Antibody Fv variants against a VOC family protein

Target, a VOC family protein from Pseudomonadota (residues unprefixed): MHKSRLAAFVIDNQVDDIEEANQFWERALGMPCRRSDDEWAERYASLEAPASQPQMLIQKVSHPSRIHMDIETDNIDAEVQRLLELGAIVVERFPRWVVMEAPTKHRFCVVHPQRSDFDSSEDVNCWN

Starting Fv (H: heavy, L: light, each numbered sequentially): VH: QVQLQESGPGLVKPSQTLSLTCSFSGFSLTRYLTELGWIRQPSGKGLEWLAYIVASGETYYNPSLKSRLTISKDTSKNQVSLKITSVTAADTAVYFCARDDLRDSEYWGQGTLVTVSS VL: DIQMTQSTSSLSASVGDRVTITCRASQRIGDELAWYQQKPGKAVKLLIYYASSLQSGVPSRFSGSGSGTDYTLTISSLQQEDFATYFCQQVASPYLTFGQGTKLEIK

Folding the sequences together gives this model.
Amino acid sequence: MHKSRLAAFVIDNQVDDIEEANQFWERALGMPCRRSDDEWAERYASLEAPASQPQMLIQKVSHPSRIHMDIETDNIDAEVQRLLELGAIVVERFPRWVVMEAPTKHRFCVVHPQRSDFDSSEDVNCWN
Amino acid sequence: QVQLQESGPGLVKPSQTLSLTCSFSGFSLTRYLTELGWIRQPSGKGLEWLAYIVASGETYYNPSLKSRLTISKDTSKNQVSLKITSVTAADTAVYFCARDDLRDSEYWGQGTLVTVSS
Amino acid sequence: DIQMTQSTSSLSASVGDRVTITCRASQRIGDELAWYQQKPGKAVKLLIYYASSLQSGVPSRFSGSGSGTDYTLTISSLQQEDFATYFCQQVASPYLTFGQGTKLEIK
């Protein structure tokens, strides 16, 4: 038995300057944009979404614009196995997270819990 | 360049609260998938994860110690703090902070010794 | 909790030796296993992740292997700077756990 939940939507923007995306999405979604004060700010930003929603992120990419999802789990191995059985494939593994691709050709990530109330929320899925 | 430095009281009496601070530079805890946590190592023993905090501010604790631990961050000061309540001799250890950036290198501080003694 | 066991607490070896260090998980962890190096007075350093993937900047004499519950760190030709304590860690669960460590000492 393990748990998982949608953790985040990541907006992948094919732009030369991420600030164009930061300004647009902040105003479009009504979510304050938080920029880090290091080199990551050139490629990433966060939108301050309500705690009742998945996190929202902005990423600068070189490929055509899209949105990808992150799934959070208390057992990465079990969640990856479940998703493999559903027809996903592993693209790349990192020390504490995995990049996968759905049979629909959508990239997504499997990560440790990032959202509030993971242990207690009714919206967290339990899998056998 | 990523740097982490732990600071703590050195000596704490039993039943008191242990407070530790990790001061860091060269990265921001506002980066998605960046985690900063605390690990301890009793003398001659293994490492034990205590807690970590993620960019959103959410906190995660070792279940066996959860009732005694509080981790918090102050992003304006580039600090993460850990409190451990009701300490005993079993809490004597070197305490490390570590940054785990899932897209980058993992970095650890040098550690700070805390001794719980009467 | 996933418990990690390193049954050997210390090893003695000479420069140039091939050294293996073992780690056992209490349940399957899907190769979500890391190896760390700890030297006195130095920061702890990640060597291997996902059981066998070499971290950037780590010498190629380090390698990891294993699957299921049994994992091994190998140093193919021991160097003077490799005398340290080595820990395994499972990262399949956010409730991370470490092995007890194996201290590698000069013979």
């Amino acid at each position: 038995m393990h748990k998982s939940r949608l953790a985040a939507f990541v907006i992948d923007n094919q732009v030369d300057d991420i600030e164009e995306a930061n300004q647009f999405w902040e105003r479009a979604l009504g979510m304050p944009c938080r920029r880090s004060d290091d080199e990551w700010a050139e490629r990433y930003a966060s939108l301050e979404a309500p705690a009742s929603q998945p996190q929202m992120l902005i990423q600068k990419v070189s490929h055509p614009s899209r949105i990808h999802m992150d799934i959070e789990t208390d057992n990465i191995d079990a969640e990856v196995q479940r998703l493999l059985e559903l027809g996903a494939i592993v693209v790349e593994r990192f020390p504490r997270w995995v990049v996968m691709e759905a049979p629909t050709k959508h990239r997504f990530c499997v990560v440790h819990p990032q959202r509030s109330d993971f242990d207690s929320s009714e919206d967290v899925n339990c899998w056998n | 360049q990523v740097q982490l430095q732990e600071s703590g009281p050195g000596l704490v009496k039993p039943s008191q609260t242990l407070s530790l601070t990790c001061s860091f530079s060269g990265f921001s805890l506002t980066r998605y998938l960046t985690e900063l946590g605390w690990i301890r190592q009793p003398s001659g023993k293994g490492l034990e994860w205590l807690a970590y905090i993620v960019a959103s501010g959410e906190t995660y604790y070792n279940p066996s110690l959860k009732s005694r631990l509080t981790i918090s961050k102050d992003t304006s000061k580039n600090q993460v703090s850990l409190k451990i309540t009701s300490v005993t001799a079993a809490d004597t250890a070197v305490y490390f902070c570590a940054r785990d950036d899932l897209r980058d290198s993992e970095y650890w501080g040098q550690g700070t010794l805390v001794t719980v003694s009467s | 909790d996933i418990q990690m066991t390193q049954s050997t607490s210390s090893l003695s070896a000479s420069v140039g030796d091939r050294v293996t260090i073992t780690c056992r998980a209490s349940q399957r962890i899907g190769d979500e296993l890391a190896w760390y190096q700890q030297k006195p007075g130095k920061a702890v350093k990640l060597l291997i992740y996902y059981a066998s993937s070499l971290q950037s900047g780590v010498p190629s004499r380090f390698s990891g292997s294993g699957s299921g519950t049994d994992y091994t760190l190998t140093i193919s030709s021991l160097q003077q700077e490799d005398f340290a304590t080595y820990f395994c860690q499972q990262v399949a669960s956010p409730y991370l756990t470490f092995g007890q460590g194996t201290k590698l000492e000069i013979k």

All structures and binding effects here are model predictions, so experiments might show something different.

1. L:P94→L replaces a CDR-L3 proline that rests against target residues D74, H112 and P113. The mutation is predicted to be deleterious, and the starting Fv remains the parent. The variant cannot be placed reliably on the target, but a branched hydrocarbon may be a poor match for this partly polar patch.

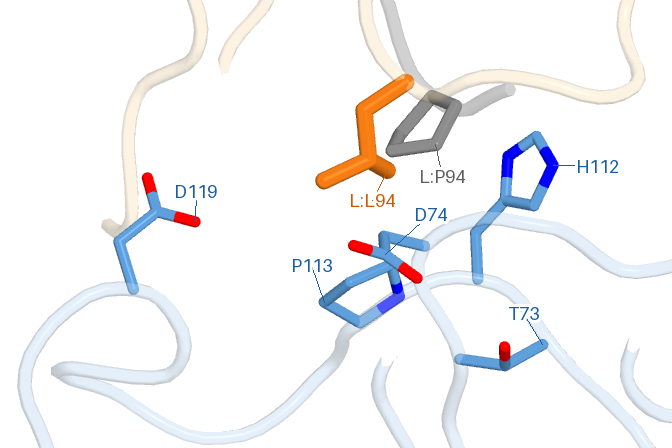
L:P94→L near D74, H112 and P113, with the old side chain gray, the new one orange and target residues blue. Here and below, any dashes link polar atoms that lie close in one sampled model; the description keeps to bonds found in a majority of the models.

2. H:Y32→N changes a CDR-H1 tyrosine that contacts A8, L57 and D70 and hydrogen bonds to D70. This is predicted to be strongly deleterious, so the parent stays. No dependable binding mode emerges. Asparagine can hydrogen bond, but it is probably too short to reach D70 while also covering the nonpolar A8 and L57.

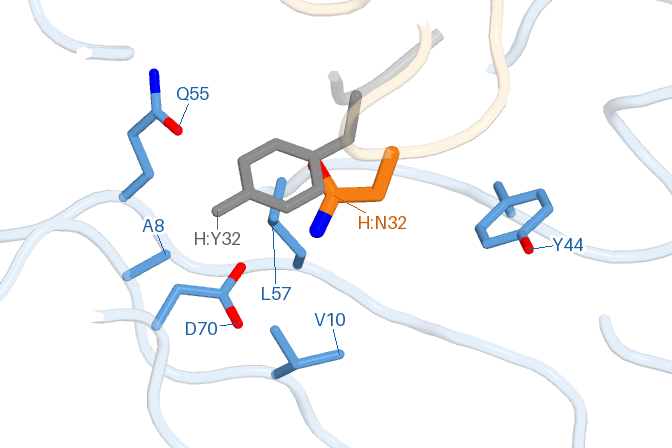
H:Y32→N with A8, L57 and D70.

3. H:Y32→L puts a hydrophobic side chain at the same site beside A8, L57 and D70. It is predicted to be deleterious and is dropped. The bound geometry is again uncertain. Leucine may preserve some nonpolar contact, which would explain a milder penalty than asparagine's, but it has no hydroxyl for D70.

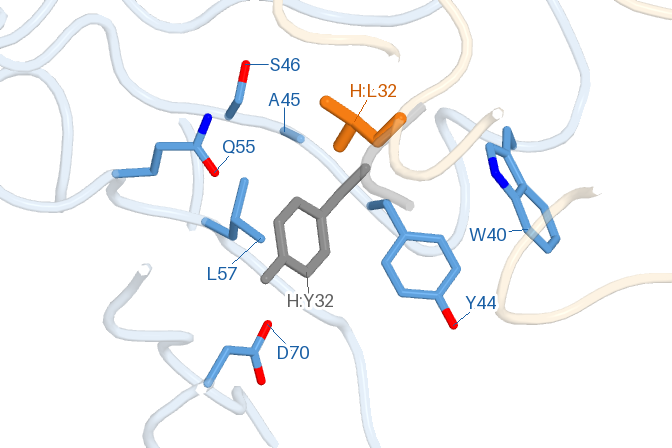
H:Y32→L among W40, Y44, L57 and D70.

4. H:E58→L alters a CDR-H2 glutamate lying against S116, while L:P94→Q replaces the proline beside D74, H112 and P113. Together they are predicted to be strongly beneficial, and the variant becomes the parent. H:L58 touches P113 as well as S116, and L:Q94 retains D74 and P113. Elsewhere, H:L33 gains a backbone hydrogen bond to Q114, and H:Y60 meets D119 and hydrogen bonds to it. Leucine plausibly suits the nonpolar ring of P113, and glutamine the polar surroundings of D74, but neither mutation can be credited alone.

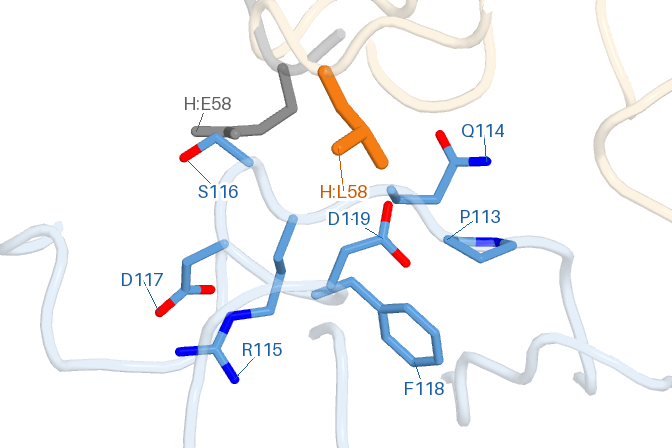
H:E58→L alongside P113, S116 and D119.

5. H:S56→Y replaces a CDR-H2 serine that touches S116 and hydrogen bonds to the Q114 backbone, and L:Q94→Y replaces the glutamine against D74 and P113. The pair is predicted to be strongly deleterious, and neither is kept. With no trustworthy model of the complex, crowding by one or both rings is only a guess.

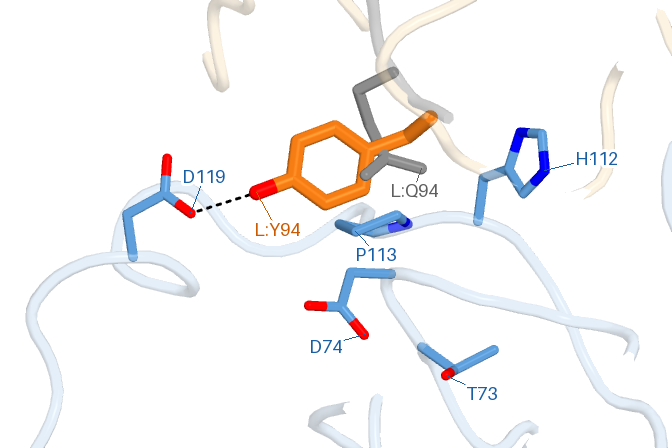
L:Q94→Y near D74, H112 and P113.

6. L:D31→R in CDR-L1 and L:S93→H in CDR-L3 change two residues that have no consistent target contact. The combination is predicted to be beneficial, and both carry forward. L:H93 brushes D74, N75 and H112, and its neighbor L:Q94 gains a backbone-to-backbone hydrogen bond with D74. L:R31 sits near R93, normally an unfavorable pairing of like charges. Better seating of CDR-L3 may outweigh that, although the two effects are not separated.

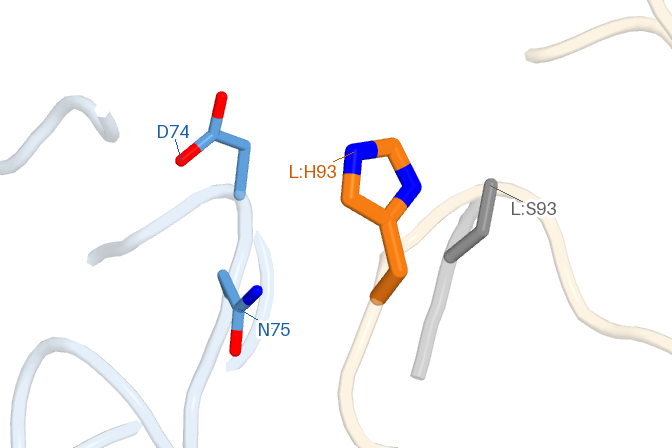
L:S93→H beside D74 and N75.

7. L:G30→A adds a methyl to a CDR-L1 glycine that grazes D77, and L:Y49→N replaces a framework tyrosine lying on F94 and P95. The result is predicted to be strongly deleterious, leaving the parent in place. The variant has no well-defined placement. Losing aromatic packing is a plausible cause, though alanine could also restrict the loop's backbone.

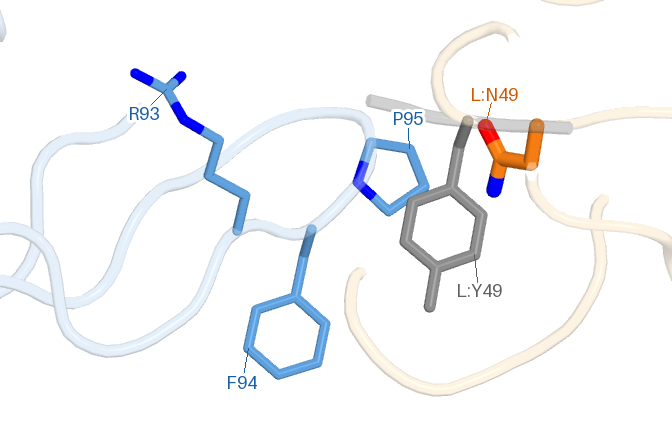
L:Y49→N facing R93, F94 and P95.

8. H:L33→G removes the side chain of a CDR-H1 leucine that contacts V111 and Q114 and makes a backbone hydrogen bond to Q114. The mutation is predicted to be beneficial and joins the parent. Glycine keeps that bond, while H:L102 now reaches V111. H:S56 also gains contact with R115 and a hydrogen bond to the S116 backbone. Removing bulk probably lets the neighboring loops settle closer, so a side chain can make contacts and still be in the way.

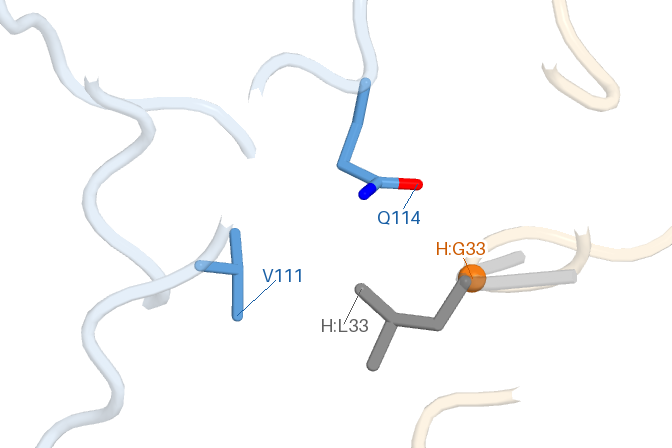
H:L33→G next to V111 and Q114.

9. H:V54→L enlarges a CDR-H2 valine touching Q114, and L:A92→Y enlarges a CDR-L3 alanine whose backbone hydrogen bonds to that of I76. This pair is predicted to be strongly deleterious and is discarded. H:L54 still touches Q114, but L:Y92 lies against D77 without the I76 bond, and L:E32 comes near the like-charged D77. H:D100 loses its packing with R96, H:E106 its salt bridge to R96, and H:S56 its bond to S116. Such scattered losses suggest that added bulk at either site shifts the whole Fv.

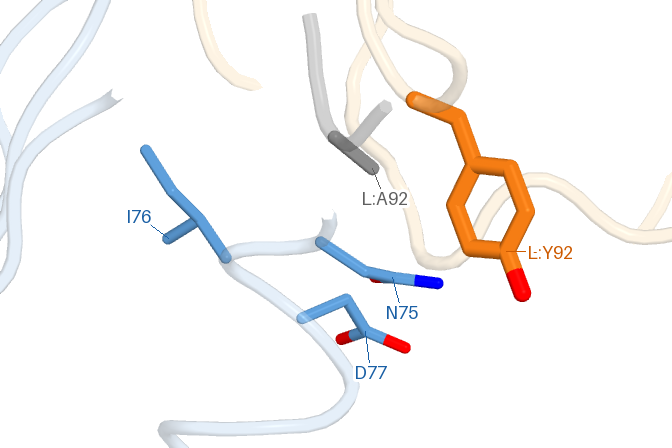
L:A92→Y with N75, I76 and D77.

10. L:Y49→M changes only the framework tyrosine covering F94 and P95. It is predicted to be strongly deleterious, so tyrosine stays. Methionine reaches P95 but not F94. L:L46 also loses P95, and H:S56 loses its R115 contact and S116 hydrogen bond. As trial 7 also suggests, a broad aromatic ring here probably helps hold the Fv in position.

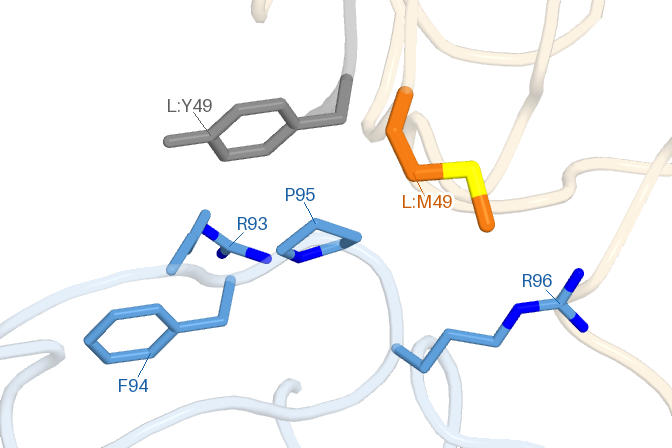
L:Y49→M near F94, P95 and R96.

11. L:L96→M swaps a CDR-L3 leucine that makes only glancing contact with R96. The swap is predicted to be neutral and is not adopted. Methionine lies more fully against R96, but exchanging similarly sized nonpolar side chains apparently adds little.

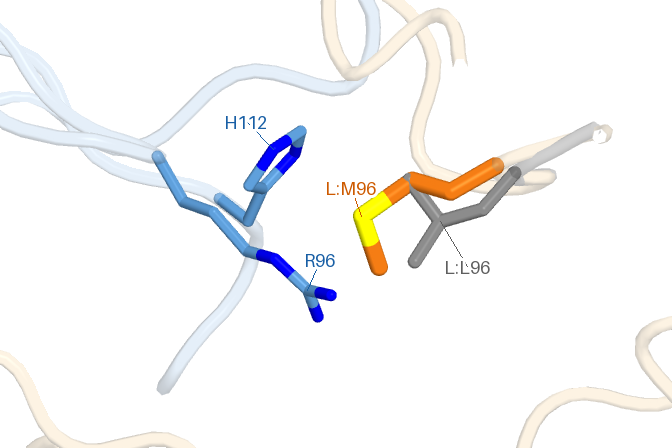
L:L96→M beside R96 and H112.

12. H:D100→Y replaces a CDR-H3 aspartate that sits against R96 and forms a salt bridge with it, while L:G30→N replaces the glycine skimming D77. Jointly they are predicted to be deleterious, and the parent stands. H:Y100 contacts R96 and hydrogen bonds to its backbone, and L:N30 contacts and hydrogen bonds to D77. However, the R96 salt bridges from H:D100 and H:E106 both disappear, as does the packing of L:E32 with D77 and L:Q94 with P113. The new hydrogen bonds probably cannot repay the lost charge pairing, though either mutation may contribute.

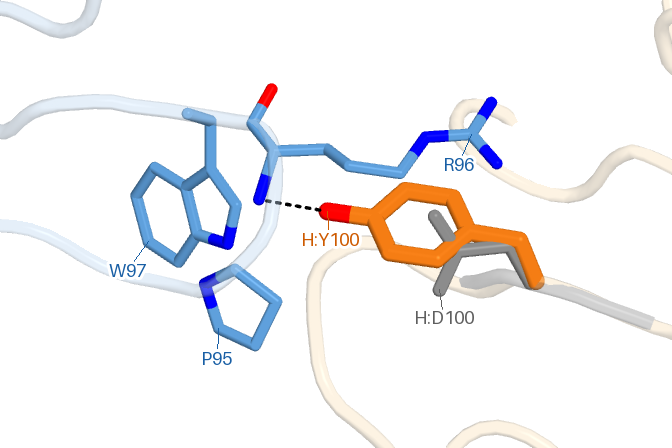
H:D100→Y with P95, R96 and W97.

13. H:R103→Q changes a CDR-H3 arginine that contacts W40 and Y44 and hydrogen bonds to Y44, and L:I29→Y changes a CDR-L1 isoleucine at the edge of D77. Predicted to be deleterious, the pair is left behind. Both new residues keep those contacts. L:R31 and L:E32 gain backbone hydrogen bonds to D77, but L:E32 also brings its negative charge near D77, and L:Q94 loses P113. Repulsion, or losing a cation beside aromatic rings, might matter, but the contacts do not settle the cause.

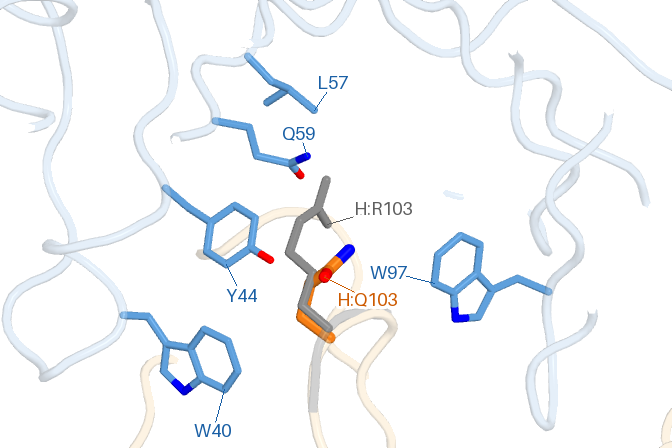
H:R103→Q among W40, Y44 and W97.

14. L:R31→Y replaces the CDR-L1 arginine, which in this parent only grazes D77. The change is predicted to be neutral, and the parent is retained. Tyrosine is just as peripheral, suggesting that this position does not need a positive charge.

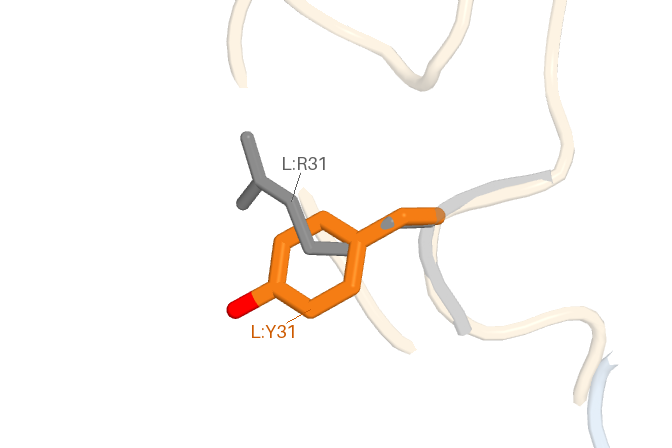
L:R31→Y, with no target residue close enough to draw.

The best design overall comes from trial 8 and is predicted to be a large improvement on the start. It carries H:L33→G, H:E58→L, L:D31→R, L:S93→H and L:P94→Q, and its interface is modelled with confidence.

Final Fv: VH: QVQLQESGPGLVKPSQTLSLTCSFSGFSLTRYGTELGWIRQPSGKGLEWLAYIVASGLTYYNPSLKSRLTISKDTSKNQVSLKITSVTAADTAVYFCARDDLRDSEYWGQGTLVTVSS VL: DIQMTQSTSSLSASVGDRVTITCRASQRIGRELAWYQQKPGKAVKLLIYYASSLQSGVPSRFSGSGSGTDYTLTISSLQQEDFATYFCQQVAHQYLTFGQGTKLEIK

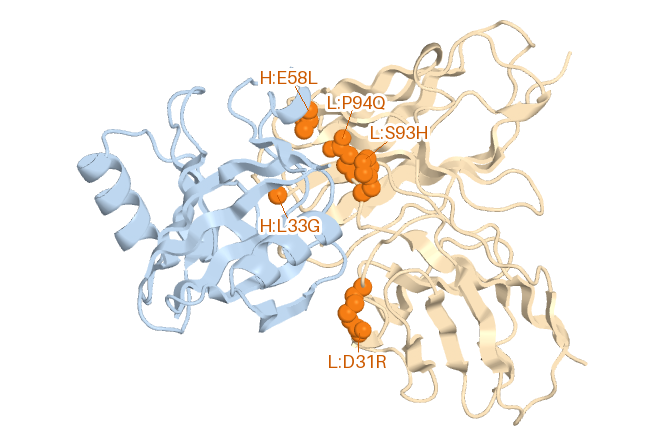
The final complex, with the target pale blue, the binder pale orange and side chains that differ from the start as orange spheres.

Against this target, the predictions favor two tyrosines: H:Y32, which covers A8 and L57 while bonding to D70, and L:Y49 over F94 and P95. They also favor an acidic cluster around R96, formed by H:E35, H:D100 and H:E106. In CDR-H3, H:L102 supplies nonpolar contact with W97 and V111, and H:R103 lies against W40 and Y44.

Along P113 to S116, the preferred design has small residues that permit backbone hydrogen bonds, H:G33 and H:S56, with nonpolar H:L58 beside them. In CDR-L3, small L:A92 and polar L:Q94 pair with the backbones of I76 and D74, although much of that evidence comes from paired mutations. L:R31 and L:L96 each tolerate the one replacement tried. The predictions argue against removing either key tyrosine, giving up salt bridges to R96, or placing bulky rings where the loops meet the target's backbone.